Biochemist: The target is the SUKH-3 immunity protein of a toxin-antitoxin system from Actinomycetes.

Its sequence: MTVAITPRPLNSRERGVLQLVLSQEFPGAAELLAQIDLVEVYAQWGPESASVDVRVREGAPPSVVSGLVPVRSIVVDEAGSLFGEILLWVADGYLAAIEFAWYGDEPPRTLPEARMISTEVQADQ

The starting nanobody, numbered sequentially along the chain: QLQLVESGGGLVQAGGSMRLSCAASRNSFPRMMGWHRQAPGKQRELVAKILVSLARYADSVKGRFTISRDNTKNTVYLQMNSLKVEDTAVYYCAARDRGDYEYYWGQGTQVTVSS

Predicted starting complex, target first:
Amino acid sequence: MTVAITPRPLNSRERGVLQLVLSQEFPGAAELLAQIDLVEVYAQWGPESASVDVRVREGAPPSVVSGLVPVRSIVVDEAGSLFGEILLWVADGYLAAIEFAWYGDEPPRTLPEARMISTEVQADQ
Amino acid sequence: QLQLVESGGGLVQAGGSMRLSCAASRNSFPRMMGWHRQAPGKQRELVAKILVSLARYADSVKGRFTISRDNTKNTVYLQMNSLKVEDTAVYYCAARDRGDYEYYWGQGTQVTVSS
Repeated sequence: MTVAITPRPLNSRERGVLQLVLSQEFPGAAELLAQIDLVEVYAQWGPESASVDVRVREGAPPSVVSGLVPVRSIVVDEAGSLFGEILLWVADGYLAAIEFAWYGDEPPRTLPEARMISTEVQADQ
Repeated sequence: QLQLVESGGGLVQAGGSMRLSCAASRNSFPRMMGWHRQAPGKQRELVAKILVSLARYADSVKGRFTISRDNTKNTVYLQMNSLKVEDTAVYYCAARDRGDYEYYWGQGTQVTVSS
């Protein structure tokens, strides 16, 4: 259930996640990375959800990425237990959402620190 | 709103194999998909679930069952090998849409394992 919020810039966790994932080598990564400073967060995917809708202000070139950023982003805890996945969504060449997909019964309230995320660029994407 | 269309199931000998499929009916990408089962006189229990690419299994099926999904078809599969009589149950596909706490359920398909 999407909940509108007063638009705000990325917080430090959101920025760290985007920096980590978008620094990987895939077609269109550089354009998405350049969008980070123009991102506004304007909605959450439910009460207390760490997943958010974003938009990119004018002035950035679009990326060739369509849909899901092709970087598998696995979140583990300190014990190495699988906790969830990070999905970055692109619409019309612009960052559109940051999703923390979760395993448990409750949605996560914060994004993980970047050090908790293991990334792998997907072939054929 | 999310519709789940199950296929597979039926009668199989112990030690045999069977594959279940479940397709989401809309052009959606449910974040969690999985299978639960209910044997006669028992409560429904988790068999396996998969978050995008991360799978987990009930202890009773580890090493015998494999869950996978094809995200281009919005379809989840359950490969069941080395089937035992105690695997006999109605198997239900389940999916959780993004941002939701609650699951959507299929109608169920009977799996019967004979000795």

Structural biologist: Every structure and binding effect we discuss is predicted by computation, not measured.

Biochemist: What happens with R98S, G99D and Y101S in the binder's CDR3?

Structural biologist: That variant is less likely to bind than the start, by the model. It removes the side chains resting on target W45 and P107, those of R98 and Y101 respectively. No reliable pose emerges, so I can't separate the three swaps.

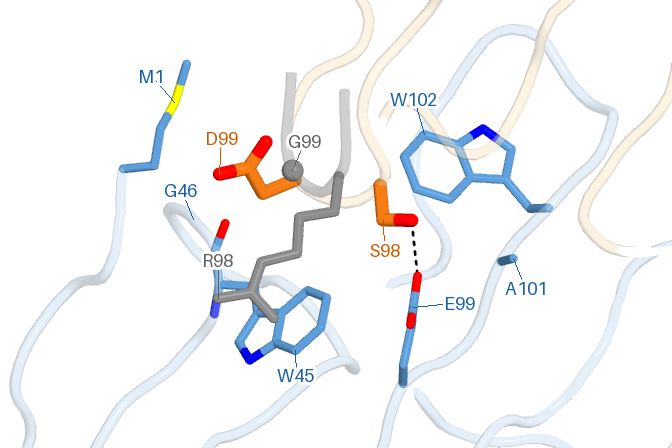
R98S and G99D near target W45 and W102, with old side chains gray, new ones orange and target residues blue. These views use one predicted model apiece and draw its polar contacts as dashes; a bond that most other predictions lack is treated as absent in the text.

Biochemist: And F29G, V52L and R56K?

Structural biologist: They are computed to be unfavorable. Originally, binder F29 lies against target W89, V52 against target E85 and L87, and R56 against target Y103. Glycine would give up the aromatic contact, a plausible cost, but the variant's placement is uncertain.

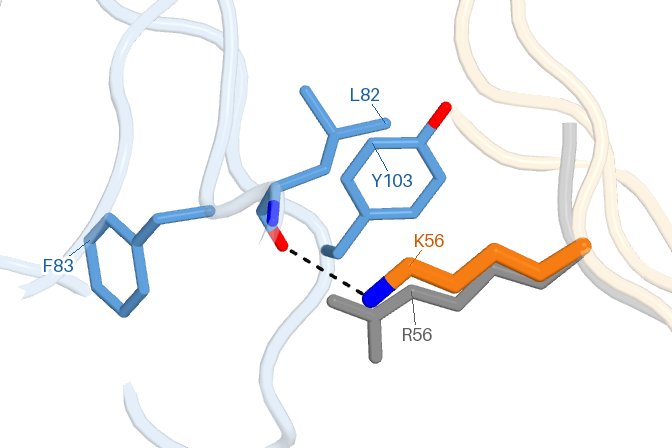
R56K beside target L82, F83 and Y103.

Biochemist: What about L51V alone, in CDR2?

Structural biologist: By the model, binding becomes far less likely. Binder L51 nestles among target G84, A101, W102 and Y103. Valine is also hydrophobic, but shorter and branched closer to the backbone. I infer that it fills this site poorly, though there is no dependable pose to check.

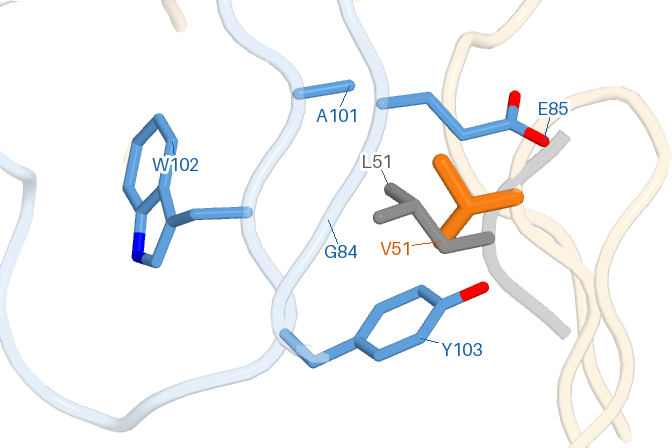
L51V among target G84, A101, W102 and Y103.

Biochemist: How do V52A, S53D and G99D fare?

Structural biologist: The combination is computed to be strongly unfavorable. Binder S53 normally hydrogen-bonds to target E85 through both backbone and side chain. Aspartate could repel that glutamate, while alanine at 52 offers less packing surface. Both are inferences, as the model can't settle on an arrangement.

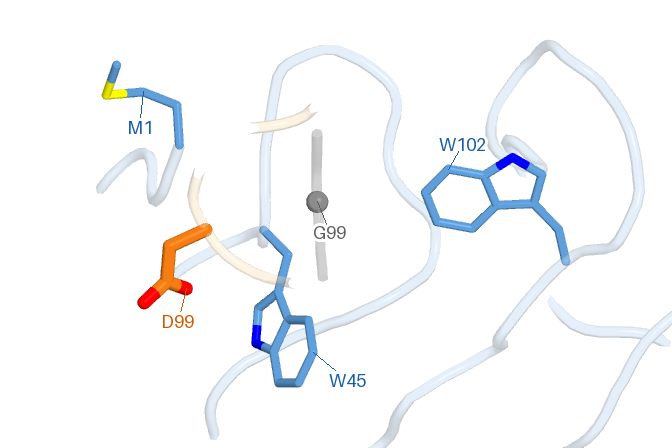
G99D laid onto the earlier design's pose, near target M1, W45 and W102.

Biochemist: Suppose the swaps are R31L, S53I and A55Y.

Structural biologist: The model makes that variant much less likely to bind. Leucine cannot keep binder R31's salt bridge to target E99, isoleucine lacks the hydroxyl that bonds to target E85, and tyrosine adds bulk near target Y103. Without a trustworthy structure, any could be responsible.

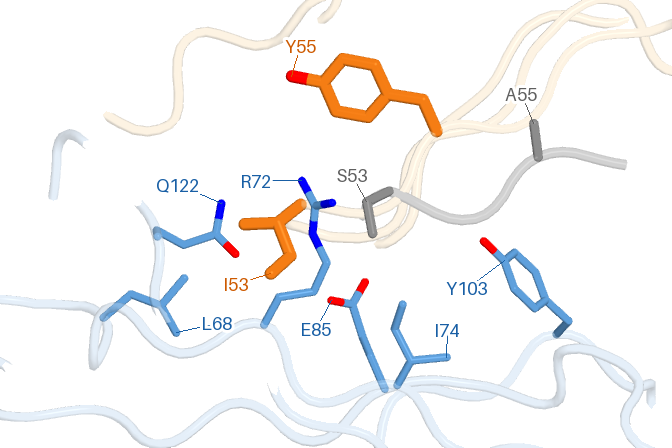
S53I and A55Y with target R72, I74, E85 and Y103.

Biochemist: What do D100S and Y101S do?

Structural biologist: They are computed to be favorable, so this variant replaces the start as the incumbent. Binder position 100 grazes target W102 before and after. Y101's packing against target P107 dwindles to a light touch, and binder L54 stops packing against target Y103. The contacts don't explain the gain.

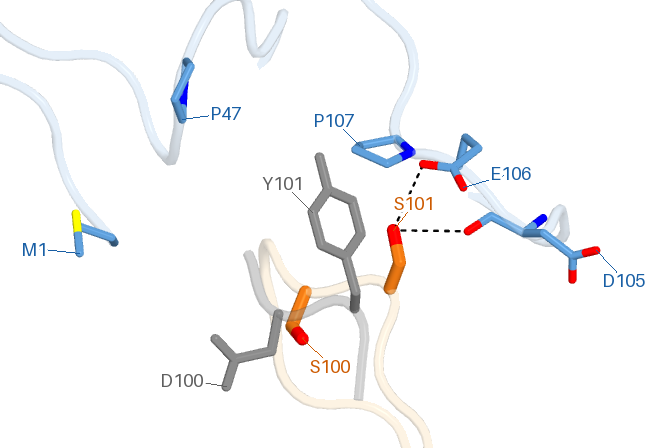
D100S and Y101S near target D105, E106 and P107.

Biochemist: On that background, what about M32L, A55P and R56K?

Structural biologist: This variant is more likely to bind, by the model, and all three swaps carry forward. Binder K56 keeps arginine's hydrogen bond to the backbone of target L82 and adds packing against target L82 and Y103. Binder L32 touches that tyrosine less than methionine does, and P55 only brushes the surface. Lysine's fit or proline's rigidity may help, but neither is isolated.

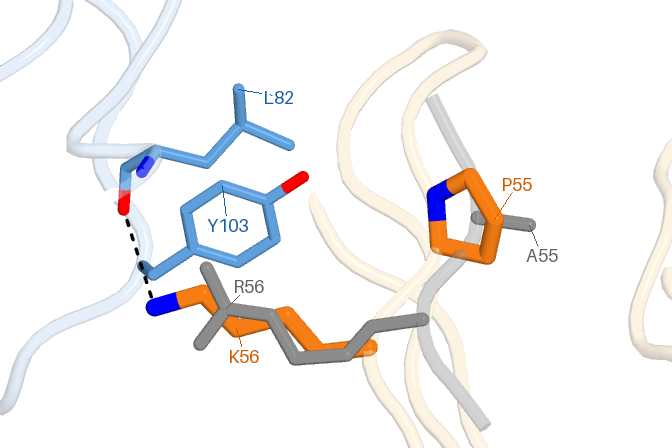
R56K and A55P beside target L82 and Y103.

Biochemist: How about L32H with S101Q?

Structural biologist: That pair is computed to be very unfavorable against the new incumbent. Binder Q101 gains hydrogen bonds to target E106 and the D105 backbone, plus packing on P107, while H32 makes only glancing contact. However, binder K56 loses its hold on target L82, which may outweigh those additions.

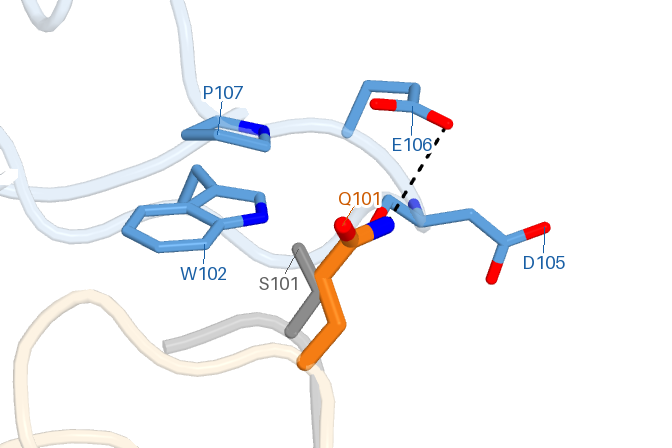
S101Q with target W102, D105, E106 and P107.

Biochemist: And L32V, V52H and P55I?

Structural biologist: Much less likely to bind, by the model. Binder H52 keeps target L87 but trades packing on E85 for L68, I55 makes a backbone hydrogen bond to target Y103, and V32 skims target W102. Despite other new contacts, binder F29 comes off target W89 and K56 off target L82, suggesting a costly shift across the interface.

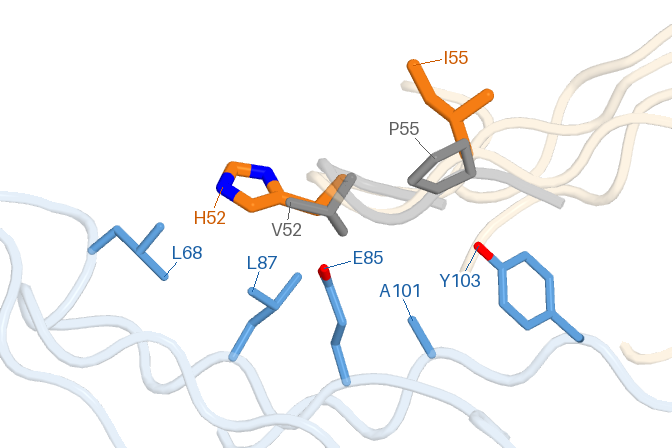
V52H and P55I with target L68, E85, L87 and Y103.

Biochemist: What comes of L51Y and P55L?

Structural biologist: Together they are computed to be highly unfavorable. Binder Y51 hydrogen-bonds to target E99 but abandons leucine's packing against target G84, W102 and Y103, and L55 finds no lasting contact. Binder F29, R31 and K56 lose contacts too. Tyrosine may be too large here, although the proline changes as well.

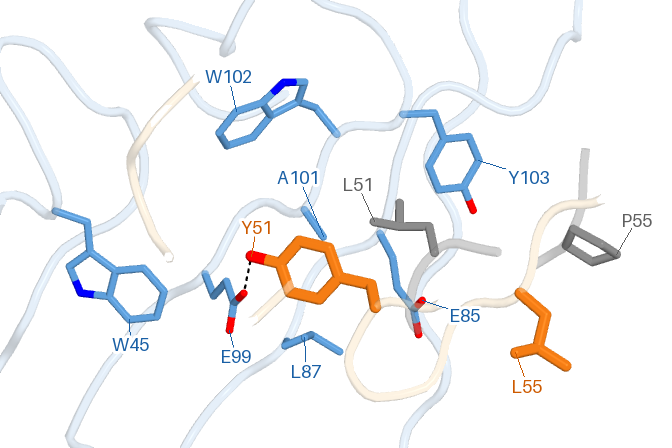
L51Y and P55L with target L87, E99, A101 and Y103.

Biochemist: What does S101R do by itself?

Structural biologist: It leaves the nanobody about as likely to bind, by the model, so the incumbent stays. Where serine makes only faint contact, arginine forms a salt bridge with target E106 and leans on P107. Extra contacts with this target loop seem to earn little.

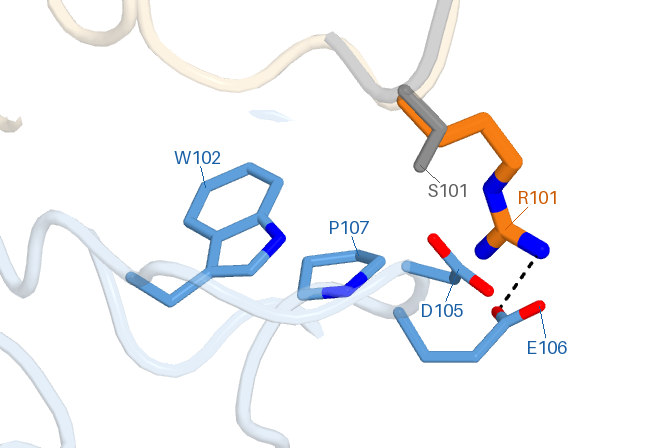
S101R near target D105, E106 and P107.

Biochemist: And P55V, K56L and S101V?

Structural biologist: Those swaps are computed to be unfavorable. Binder V101 meets target P107, and CDR2 gains hydrogen bonds to target E85 and R72, but neither V55 nor L56 holds a steady contact. Losing lysine's interactions with target L82 and Y103 is a reasonable suspect, since leucine's side chain cannot donate a hydrogen bond.

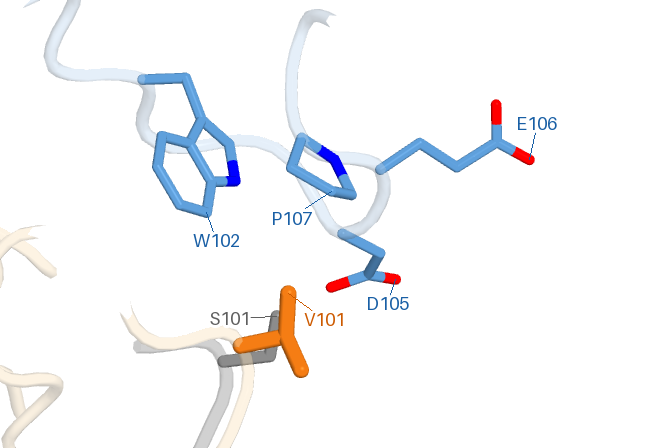
S101V near target W102, E106 and P107.

Biochemist: What about V52K with S100F?

Structural biologist: The model finds binding far less likely. Binder K52 lies along target L68 and L87, giving up valine's packing on E85, while F100 reaches target M1 and W45. A charge beside two leucines could be costly to desolvate, but the phenylalanine might also contribute.

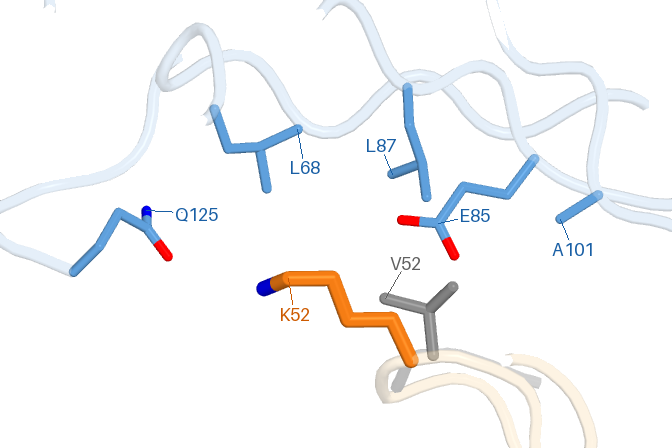
V52K among target L68, E85 and L87.

Biochemist: How do S28D, P30I and V52L compare?

Structural biologist: They are computed to be roughly neutral and aren't kept. Binder positions 28 and 30 have no stable target contact either way, and L52 retains target L87, though not E85. Binder S53 and Y103 gain hydrogen bonds to target R72 and D105 respectively, while F29 loses target W89. Leucine at 52 appears tolerable in this company.

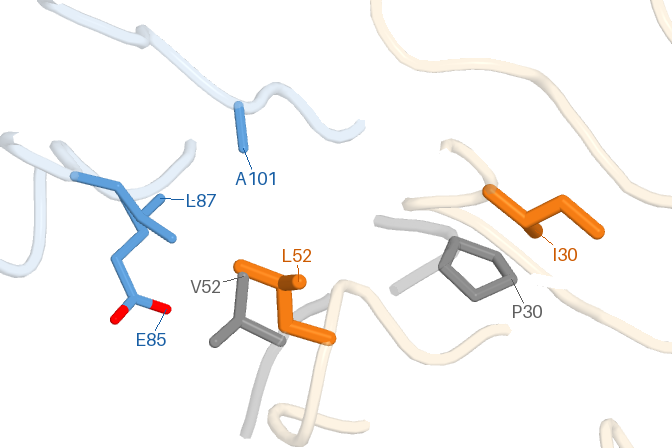
V52L and P30I with target E85, L87 and A101.

Biochemist: What happens with L54G alone?

Structural biologist: Binding becomes more likely, by the model, and this is the new incumbent. Leucine's packing against target I74, L82 and E85 disappears. Binder G54 keeps the backbone hydrogen bond to target Y103, however, and both G54 and V52 gain backbone bonds to target E85. Glycine's small size and flexibility probably let CDR2 settle against the target's strand.

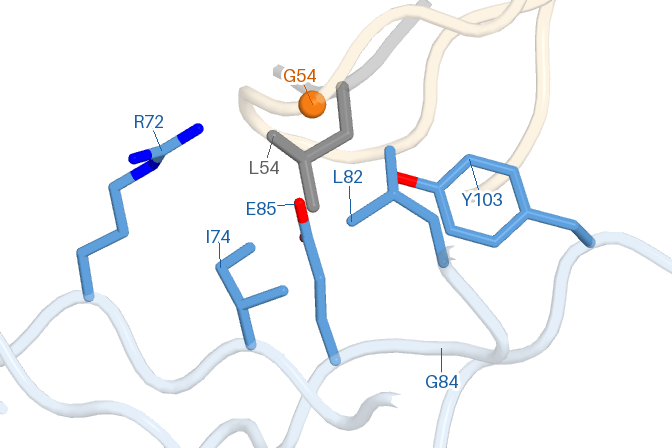
L54G with target I74, L82, E85 and Y103.

Biochemist: And R98F with Y103N, changing the binder's own Y103?

Structural biologist: That is computed to be strongly unfavorable. In the incumbent, binder R98 rests on target W45, and binder Y103 lightly touches target Y103 and D105. Arginine's flat, charged group suits a tryptophan ring, so its loss may matter, but the variant has no convincing pose.

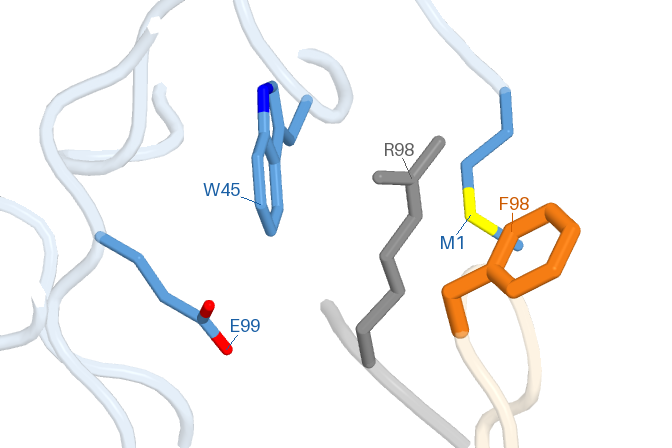
R98F laid onto the earlier design's pose, near target M1, W45 and E99.

Biochemist: What about S53E and Y103R in the binder?

Structural biologist: By the model, that variant is far less likely to bind. The incumbent's S53 hydrogen-bonds to target R72 and E85. Glutamate is longer and could repel E85, as I suspect of aspartate. Still, the complex can't be modelled confidently, and the second swap may share the blame.

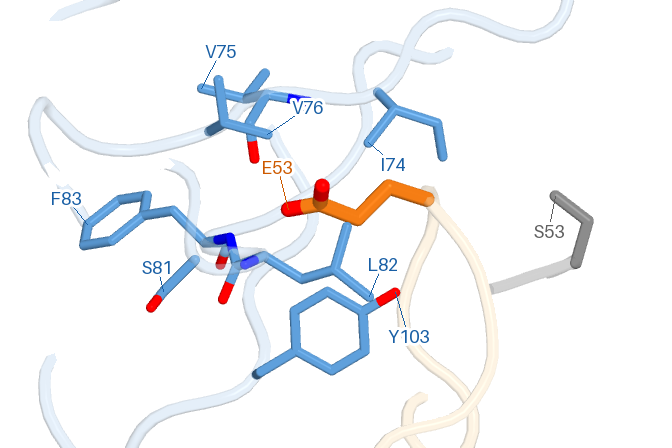
S53E laid onto the earlier design's pose, near target I74, L82 and Y103.

Biochemist: How does G99F fare?

Structural biologist: It is computed to be unfavorable. Binder G99 just grazes target W45 and W102, whereas phenylalanine packs against target M1 and W45. Meanwhile, binder V52 loses its backbone bond to target E85, so the added bulk may nudge CDR2 out of place.

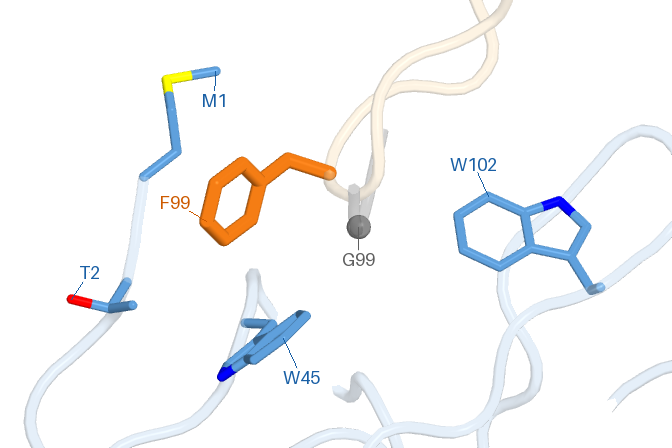
G99F beside target M1, W45 and W102.

Biochemist: Which design comes out best overall?

Structural biologist: The incumbent carrying M32L, L54G, A55P, R56K, D100S and Y101S. By the model, it is far more likely to bind than the start, and its interface is predicted with confidence.

Its sequence: QLQLVESGGGLVQAGGSMRLSCAASRNSFPRLMGWHRQAPGKQRELVAKILVSGPKYADSVKGRFTISRDNTKNTVYLQMNSLKVEDTAVYYCAARDRGSSEYYWGQGTQVTVSS

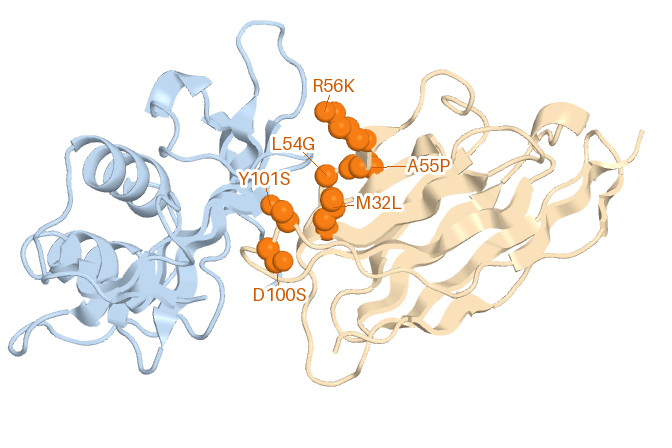
The final complex, with the target pale blue, the binder pale orange and side chains that differ from the start as orange spheres.

Biochemist: So what does this target want from a binder?

Structural biologist: The predictions favor a CDR2 fitted closely against target E85 and Y103. In the binder, that means leucine at 51, an aliphatic residue such as valine at 52, a small hydrogen-bonding serine at 53 and glycine at 54. Lysines at 49 and 56 bond to the backbones of target Y103 and L82 respectively, and both pack against that tyrosine. Around this core, aromatic F29 meets target W89, R31 pairs with target E99, R96 engages target W102 and G104, and R98 rests on target W45. Of these positions, only 51 and 54 are tested by single swaps; the others rest on modelled contacts or combined swaps.

The predictions disfavor valine at binder position 51 and phenylalanine at 99. Less certainly, they argue against tyrosine at 51, lysine or histidine at 52, acidic or bulky residues at 53, and leucine at 56. Serines suffice at 100 and 101, and the model favors preserving CDR2's fit over adding contacts at the rim.